# Fitting a minibinder to HBsu

The target is the DNA-binding protein HBsu from the Bacillus cereus group: MTKKDLLVRVCEKTGISKKEAKMIVEATFESITDMVTEGNKLTIVNFGVFEKKKRSRKKGTHPITGEDIFIPEKYVANFRPGEMLKKKINK

The starting binder is an 82-residue minibinder: MSKKTVIILFGIGFLQFLVALTAFEDNKEGTVSKKELKKSIDAAEDILKEAQKEANKAGASDSMKSLLKKMINTTEALKKAS

A model of the two together, with the target as the first chain:
Amino acid sequence: MTKKDLLVRVCEKTGISKKEAKMIVEATFESITDMVTEGNKLTIVNFGVFEKKKRSRKKGTHPITGEDIFIPEKYVANFRPGEMLKKKINK
Amino acid sequence: MSKKTVIILFGIGFLQFLVALTAFEDNKEGTVSKKELKKSIDAAEDILKEAQKEANKAGASDSMKSLLKKMINTTEALKKAS
Repeated sequence: MTKKDLLVRVCEKTGISKKEAKMIVEATFESITDMVTEGNKLTIVNFGVFEKKKRSRKKGTHPITGEDIFIPEKYVANFRPGEMLKKKINK
Repeated sequence: MSKKTVIILFGIGFLQFLVALTAFEDNKEGTVSKKELKKSIDAAEDILKEAQKEANKAGASDSMKSLLKKMINTTEALKKAS
């Protein structure tokens, strides 16, 4: 499924035009990106939390050579599903 | 950055609005409690009304104001019907 499939579903659920759906969906992803990159937690009630999370420095093993490798400390984008979303996936 | 704030409230308000629509349908099917539905509707209403207030102050586009009005009207209808 693609962004186009998402826009179709938004139009079906809301009754808004395709042009309106494109504008507001793009604004939504832009807003999530801005909030997360700025270090803010974004909570959507009964859905989940978008955040920037620091990944600790790690030691790993090269899958081909078996040699030690080091994954440096960095930030990652993270999503924590809320209770309602978790229940809906399993029920 | 008041215009960035309006865009953020607009987008986040929309996302919360979609969750409320889904929760309304799920409540009709008995898979979401009335308490969970109310939380989703209240969250959408709060964010959308703040977005509308800020959009009016910032002189946001007619398209954004129209969509905000539509979403607020729908959210109020969901609240009344729940």

The site combines hydrophobic residues from the target's helices (V10, I24, M35) and strands (L42, I44, F47) with polar ones such as K13, E20, N46 and K88. The binder lays helix 1 across this surface. Its helix 2 runs past the target's V45 and N46, and helix 3 meets the target's E20 and I24.

All structures and outcomes here are computer predictions, untested by experiment. Each design is built on and compared with the reference, the best design so far, beginning with the starting binder.

## The three helices

The first design changes I to F at position 12 and L to F at position 67. Predicted binding is much weaker. In the reference, binder I12 rests against the target's M35 and L42, and binder L67 against its I16, E20, M23 and I24. With both rings in place, the binder cannot be positioned reliably. Crowding is plausible, but there are no new contacts to inspect.

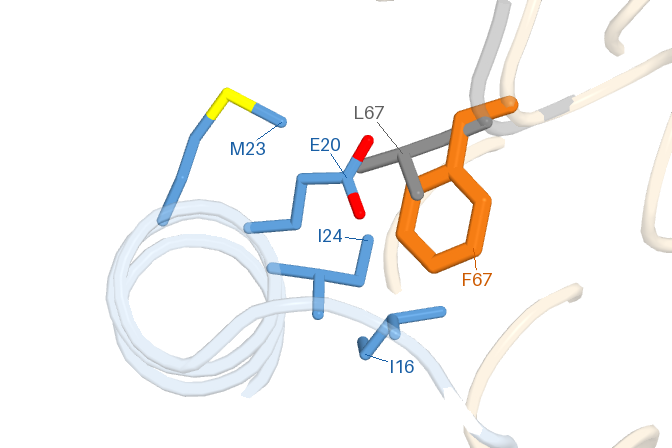
L to F at binder position 67, with the old side chain gray, the new one orange and target I16, E20, M23 and I24 blue. Only one of the repeated predictions is pictured each time, with dashes for its possible hydrogen bonds; the text goes by what most predictions agree on, which may be fewer bonds.

Changing K to E at position 39 and T to R at position 74 is predicted to strengthen binding. On helix 2, K39 only grazes the target's V45 and N46, whereas E39 hydrogen bonds to N46, whose amide suits a carboxylate partner. On helix 3, the longer R74 reaches the backbone of target T14, where threonine had no lasting contact. Either bond could contribute, and both edits enter the reference.

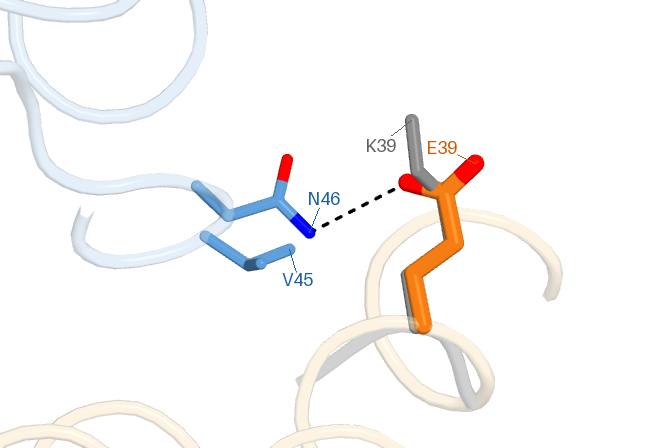
K to E at binder position 39, beside target V45 and N46.

Next come F to W at position 10 and T to D at position 22, both on helix 1. The pair is predicted to be helpful. W10 covers the same target residues as phenylalanine, M23, I24 and A27, with a broader ring. D22 turns a glancing contact into a salt bridge with target K13. Their contributions cannot be separated, and both are carried forward.

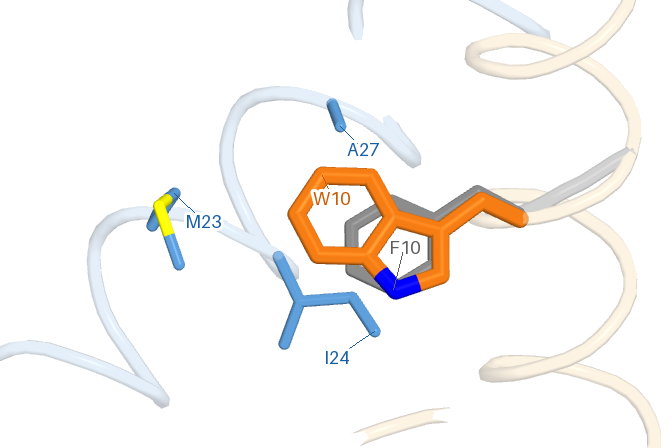
F to W at binder position 10, with target M23, I24 and A27.

## Along helix 1

With F to A at position 17 and A to G at position 23, predicted binding is far weaker. The old residues merely brush the target's T14 and M84, respectively, and the new ones make no consistent contact. Farther away, binder E39 and S40 lose their hydrogen bonds to target N46, and binder M71 leaves target I24. Removing a ring and introducing flexible glycine may unsettle the helix and its neighbors.

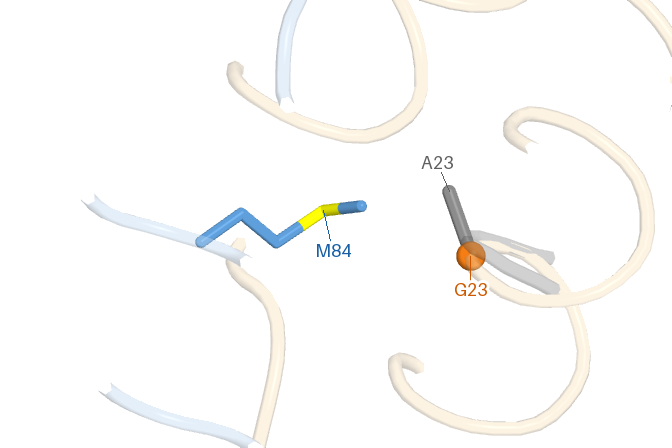
A to G at binder position 23, near target M84.

Replacing F with N at position 14 and E with D at position 39 is predicted to weaken binding sharply. Binder F14 spans the target's V10 and I24, but the small, polar asparagine reaches only I24. Aspartate, a carbon shorter than glutamate, loses the hydrogen bond to target N46. Both losses could matter.

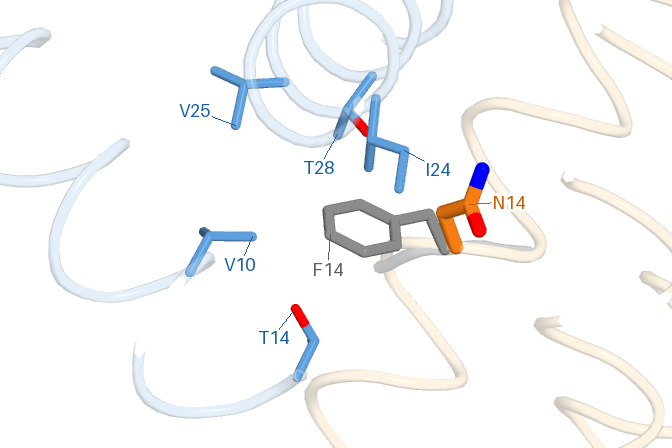
F to N at binder position 14, among target V10, T14, I24, V25 and T28.

The edits L to M at position 15 and L to T at position 67 are predicted to be harmless, with no clear benefit. Flexible M15 keeps leucine's contacts with target T28 and I44 and extends to I32, F47 and F50. T67 gives up target I16 and I24, retaining only E20. A gain may be offsetting a loss, or both positions may be tolerant. The reference stands.

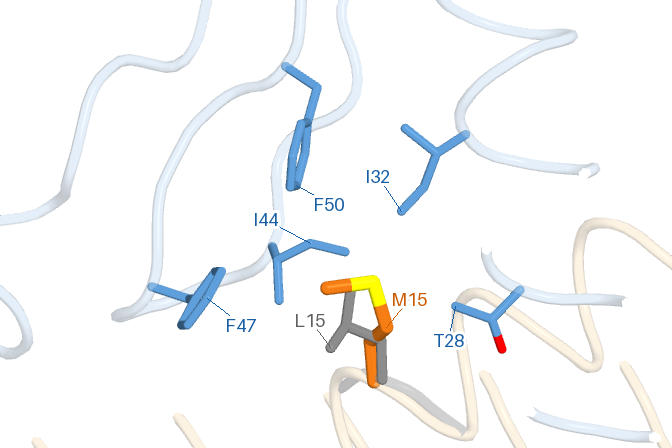
L to M at binder position 15, with target T28, I32, I44, F47 and F50.

Another design takes I to S at position 8 and F to V at position 14. Predicted binding is much weaker. Serine trades isoleucine's packing against target S31 and M35 for a hydrogen bond to S31, and binder K4 loses its salt bridge to target E38. V14 is hydrophobic but, like asparagine, misses target V10. Both edits remove nonpolar bulk, a likely cost on this surface.

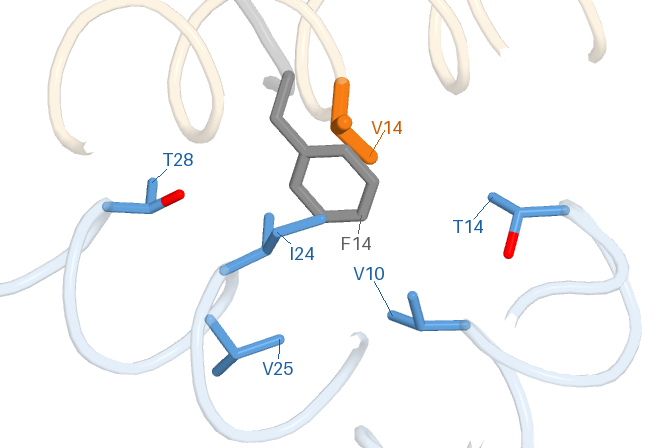
F to V at binder position 14, surrounded by target V10, T14, I24, V25 and T28.

F to W at position 14, together with L to I at position 67, is predicted to be very harmful. W14 keeps the target's V10 and I24 and adds I16, while I67 loses I16 but holds E20 and I24. The contacts alone do not explain so large a drop. Since position 67 accepts threonine in an earlier design, a poor fit of the larger ring is a reasonable suspicion.

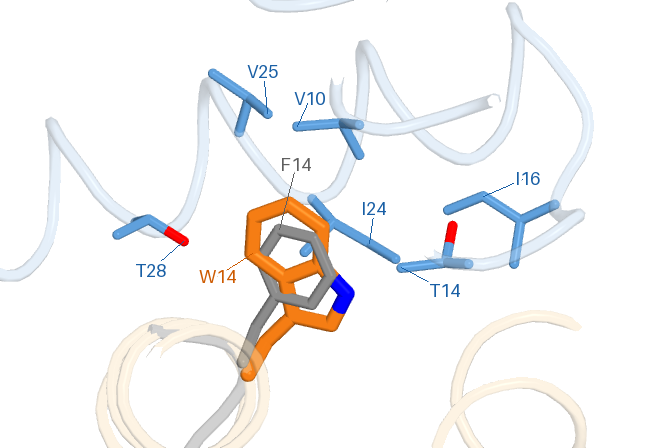
F to W at binder position 14, amid target V10, T14, I16, I24, V25 and T28.

When I becomes L at position 7 and G becomes N at position 11, predicted binding weakens drastically. In the reference, binder I7 skims the target's A27 and S31, and the backbone of G11 hydrogen bonds to target T28. The edited binder has no dependable placement. The helix lies so close to the target here that asparagine may not fit, though leucine's role is unresolved.

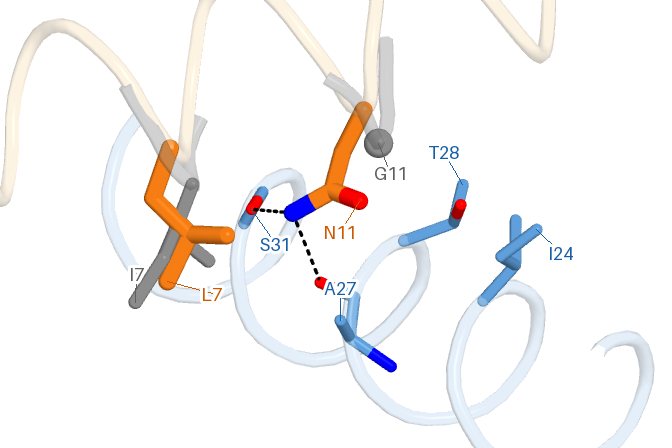
G to N at binder position 11 and I to L at position 7, opposite target I24, A27, T28 and S31.

## The loop and the helical faces

A single edit, V to I at position 32, leaves predicted binding about the same. Both side chains lean on target M84 from the binder's loop, and the extra carbon finds no new partner. The reference keeps valine.

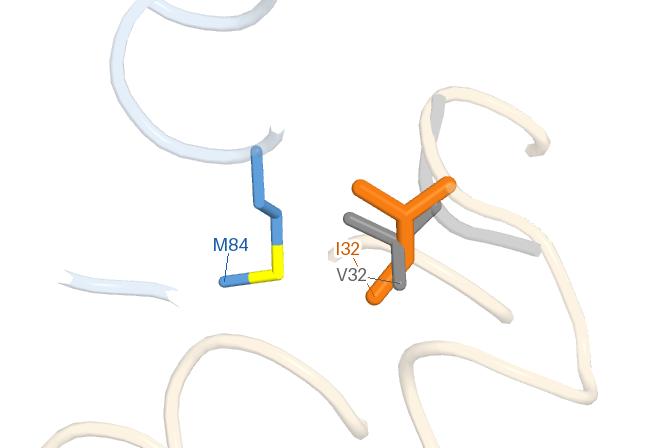
V to I at binder position 32, next to target M84.

G to A at position 11 is predicted to strengthen binding. Glycine's backbone hydrogen bond to target T28 gives way to alanine packing against the same residue. Binder F17 also settles against target T14, while binder I12 leaves target S31. A methyl group probably fills a small gap that would be cramped for asparagine, and alanine favors a helix more than glycine does. This edit earns the gain by itself and joins the reference.

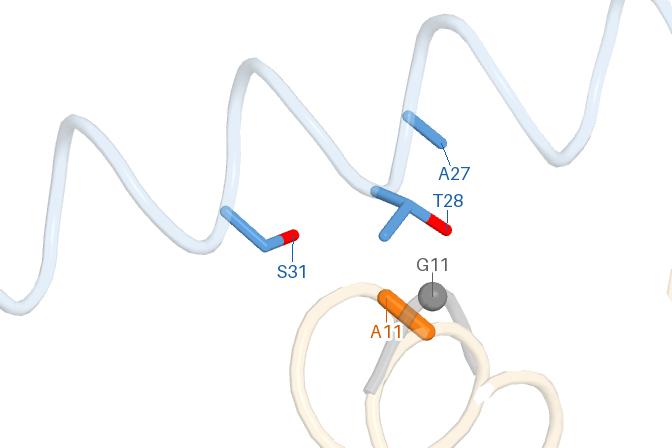
G to A at binder position 11, facing target A27, T28 and S31.

Combining I to M at position 8 with L to F at position 67 makes predicted binding weaker. M8 touches target S31 as well as M35, and F67 keeps leucine's partners, target I16, E20 and I24. Helix 1 appears to shift, however: binder F14 exchanges target V25 for T14, and binder F17 and L21 both lose that threonine. Because F67 permits a defined complex here, F12 may be the greater problem in the first design, although the reference has changed since.

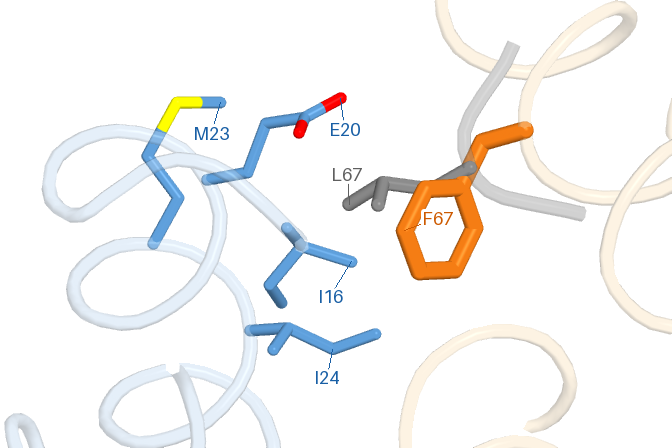
L to F at binder position 67, with target I16, E20, M23 and I24.

K to R at both positions 38 and 70 is predicted to make little difference. Binder position 38 stays clear of the target with either residue, and R70 preserves lysine's salt bridge to target E20. Binder L67 and M71 slip off target I24 without an evident cost. Neither arginine is kept.

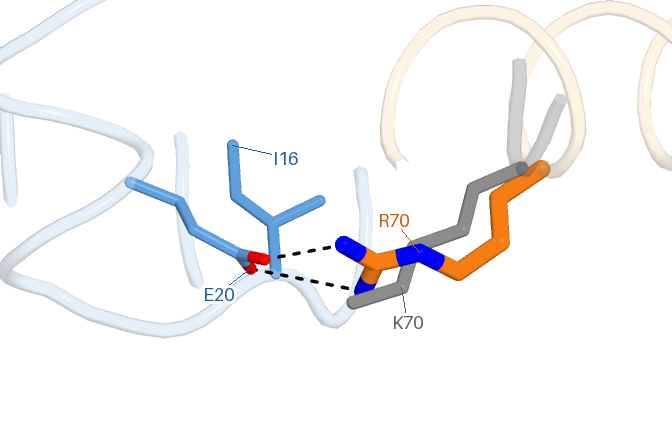
K to R at binder position 70, near target I16 and E20.

V to I at position 32 returns, now in the reference containing A11. Predicted binding is again essentially unchanged. Isoleucine meets target M84 just as valine does, suggesting that either branched side chain serves. Valine stays.

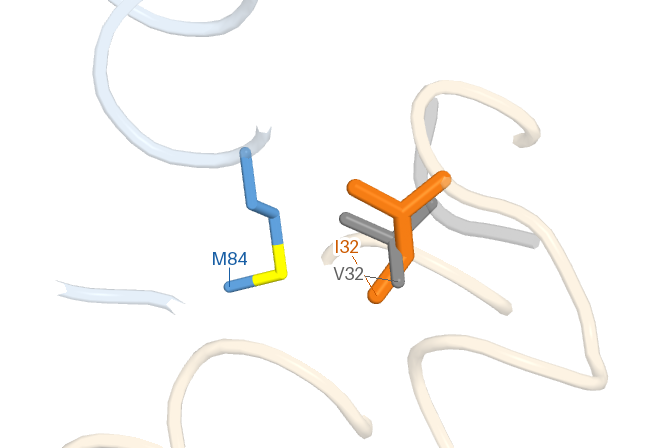
V to I at binder position 32, alongside target M84.

## The polar rim and the adjoining core

Switching E to R at position 36 and K to D at position 70 is predicted to be harmful. Binder E36 forms a salt bridge with target K87 and lies against M84. Arginine loses both, though it retains the backbone hydrogen bond to target N46 and bonds further with that residue. D70 loses the salt bridge to target E20. Each reversal puts like charges near each other, which probably contributes.

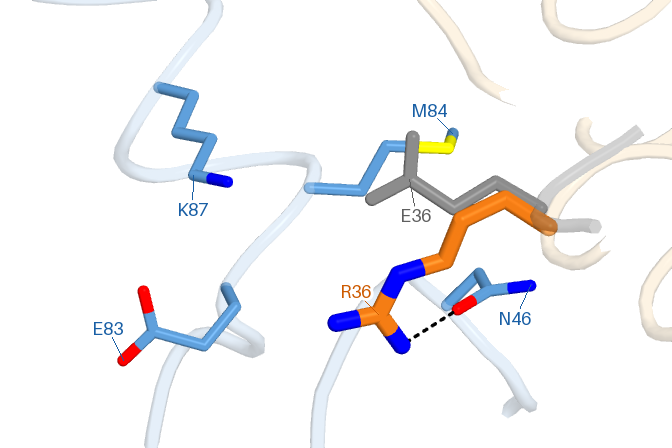
E to R at binder position 36, with target N46, E83, M84 and K87.

For T to I at position 31, predicted binding holds level. This loop residue rests against target K91 with or without its hydroxyl group. Binder D22 loses a salt bridge to target K88, apparently at little cost. The reference is unchanged.

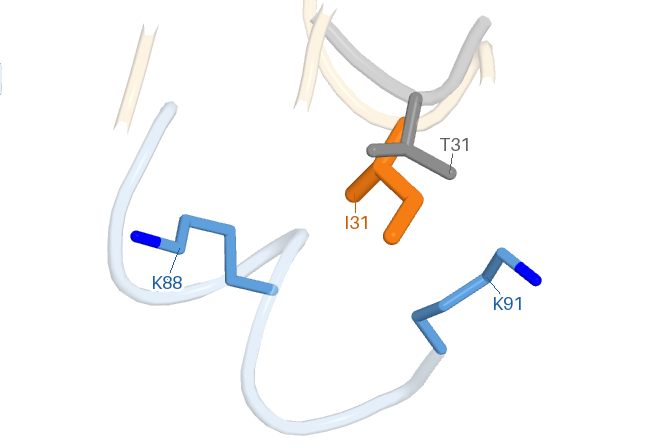
T to I at binder position 31, near target K88 and K91.

I to M at position 8 and L to E at position 18 are predicted to weaken binding severely. M8 again adds target S31, and binder F14 again leaves target V25, hinting that methionine shifts the helix. L18 makes only fleeting contact with target T14, whereas E18 presses against target V10. Placing a charge against that hydrophobic residue may explain why this design fares worse than the other M8 design.

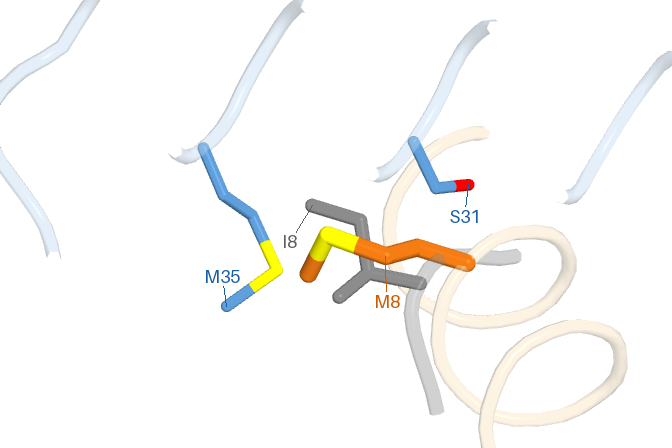
I to M at binder position 8, beside target S31 and M35.

Pairing T to I at position 31 with E to M at position 36 is predicted to be harmless but no improvement. I31 trades its contact with target K91 for a backbone hydrogen bond to K87. M36 gives up the K87 salt bridge, keeps the backbone bond to target N46, and lies along target E83 and M84. Nonpolar contact may compensate for the lost charge pair. Neither edit is kept.

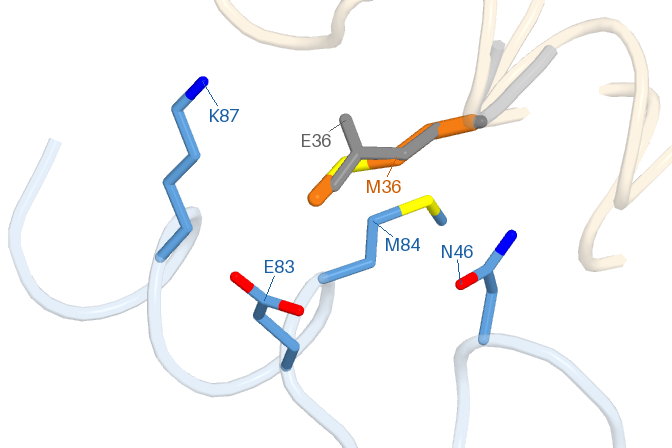
E to M at binder position 36, among target N46, E83, M84 and K87.

## What HBsu wants from a binder

The best design overall is the reference carrying W10, A11, D22, E39 and R74: MSKKTVIILWAIGFLQFLVALDAFEDNKEGTVSKKELKESIDAAEDILKEAQKEANKAGASDSMKSLLKKMINRTEALKKAS

Its predicted binding is much stronger than the starting binder's, and its interface is modelled with confidence.

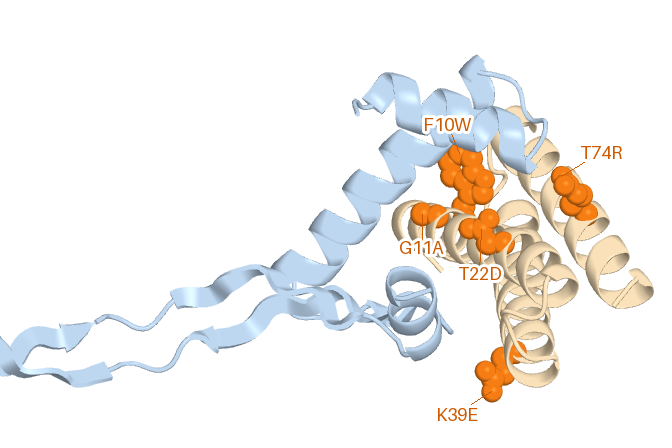
The final complex, with the target pale blue, the binder pale orange and side chains that differ from the start as orange spheres.

The predictions favor a closely fitted hydrophobic face on binder helix 1. That means isoleucine at positions 8 and 12 against target M35 and L42, an aromatic ring at 10 over target M23, I24 and A27, and leucine or perhaps methionine at 15 against target I44. Position 11 prefers alanine beside target T28, the one gain traced to a single edit. Position 14 appears to need phenylalanine across target V10 and I24: every design with a smaller or larger residue there fares far worse, though each carries a second edit.

Around that core, the predictions favor complementary polar partners: binder D22 for target K13 and K88, E39 for target N46, a positive residue at 70 for target E20, and R74 for the backbone of target K13 and T14. Binder positions 31, 32 and 38 tolerate the swaps tried, and 36 accepts methionine.

The predictions argue against added bulk at binder positions 8 and 12, asparagine at 11, a charge at 18, trimming 17 and 23 together, and reversing the charges at 36 and 70 together. Extra contacts alone are a poor guide, since several designs gain them with no predicted benefit.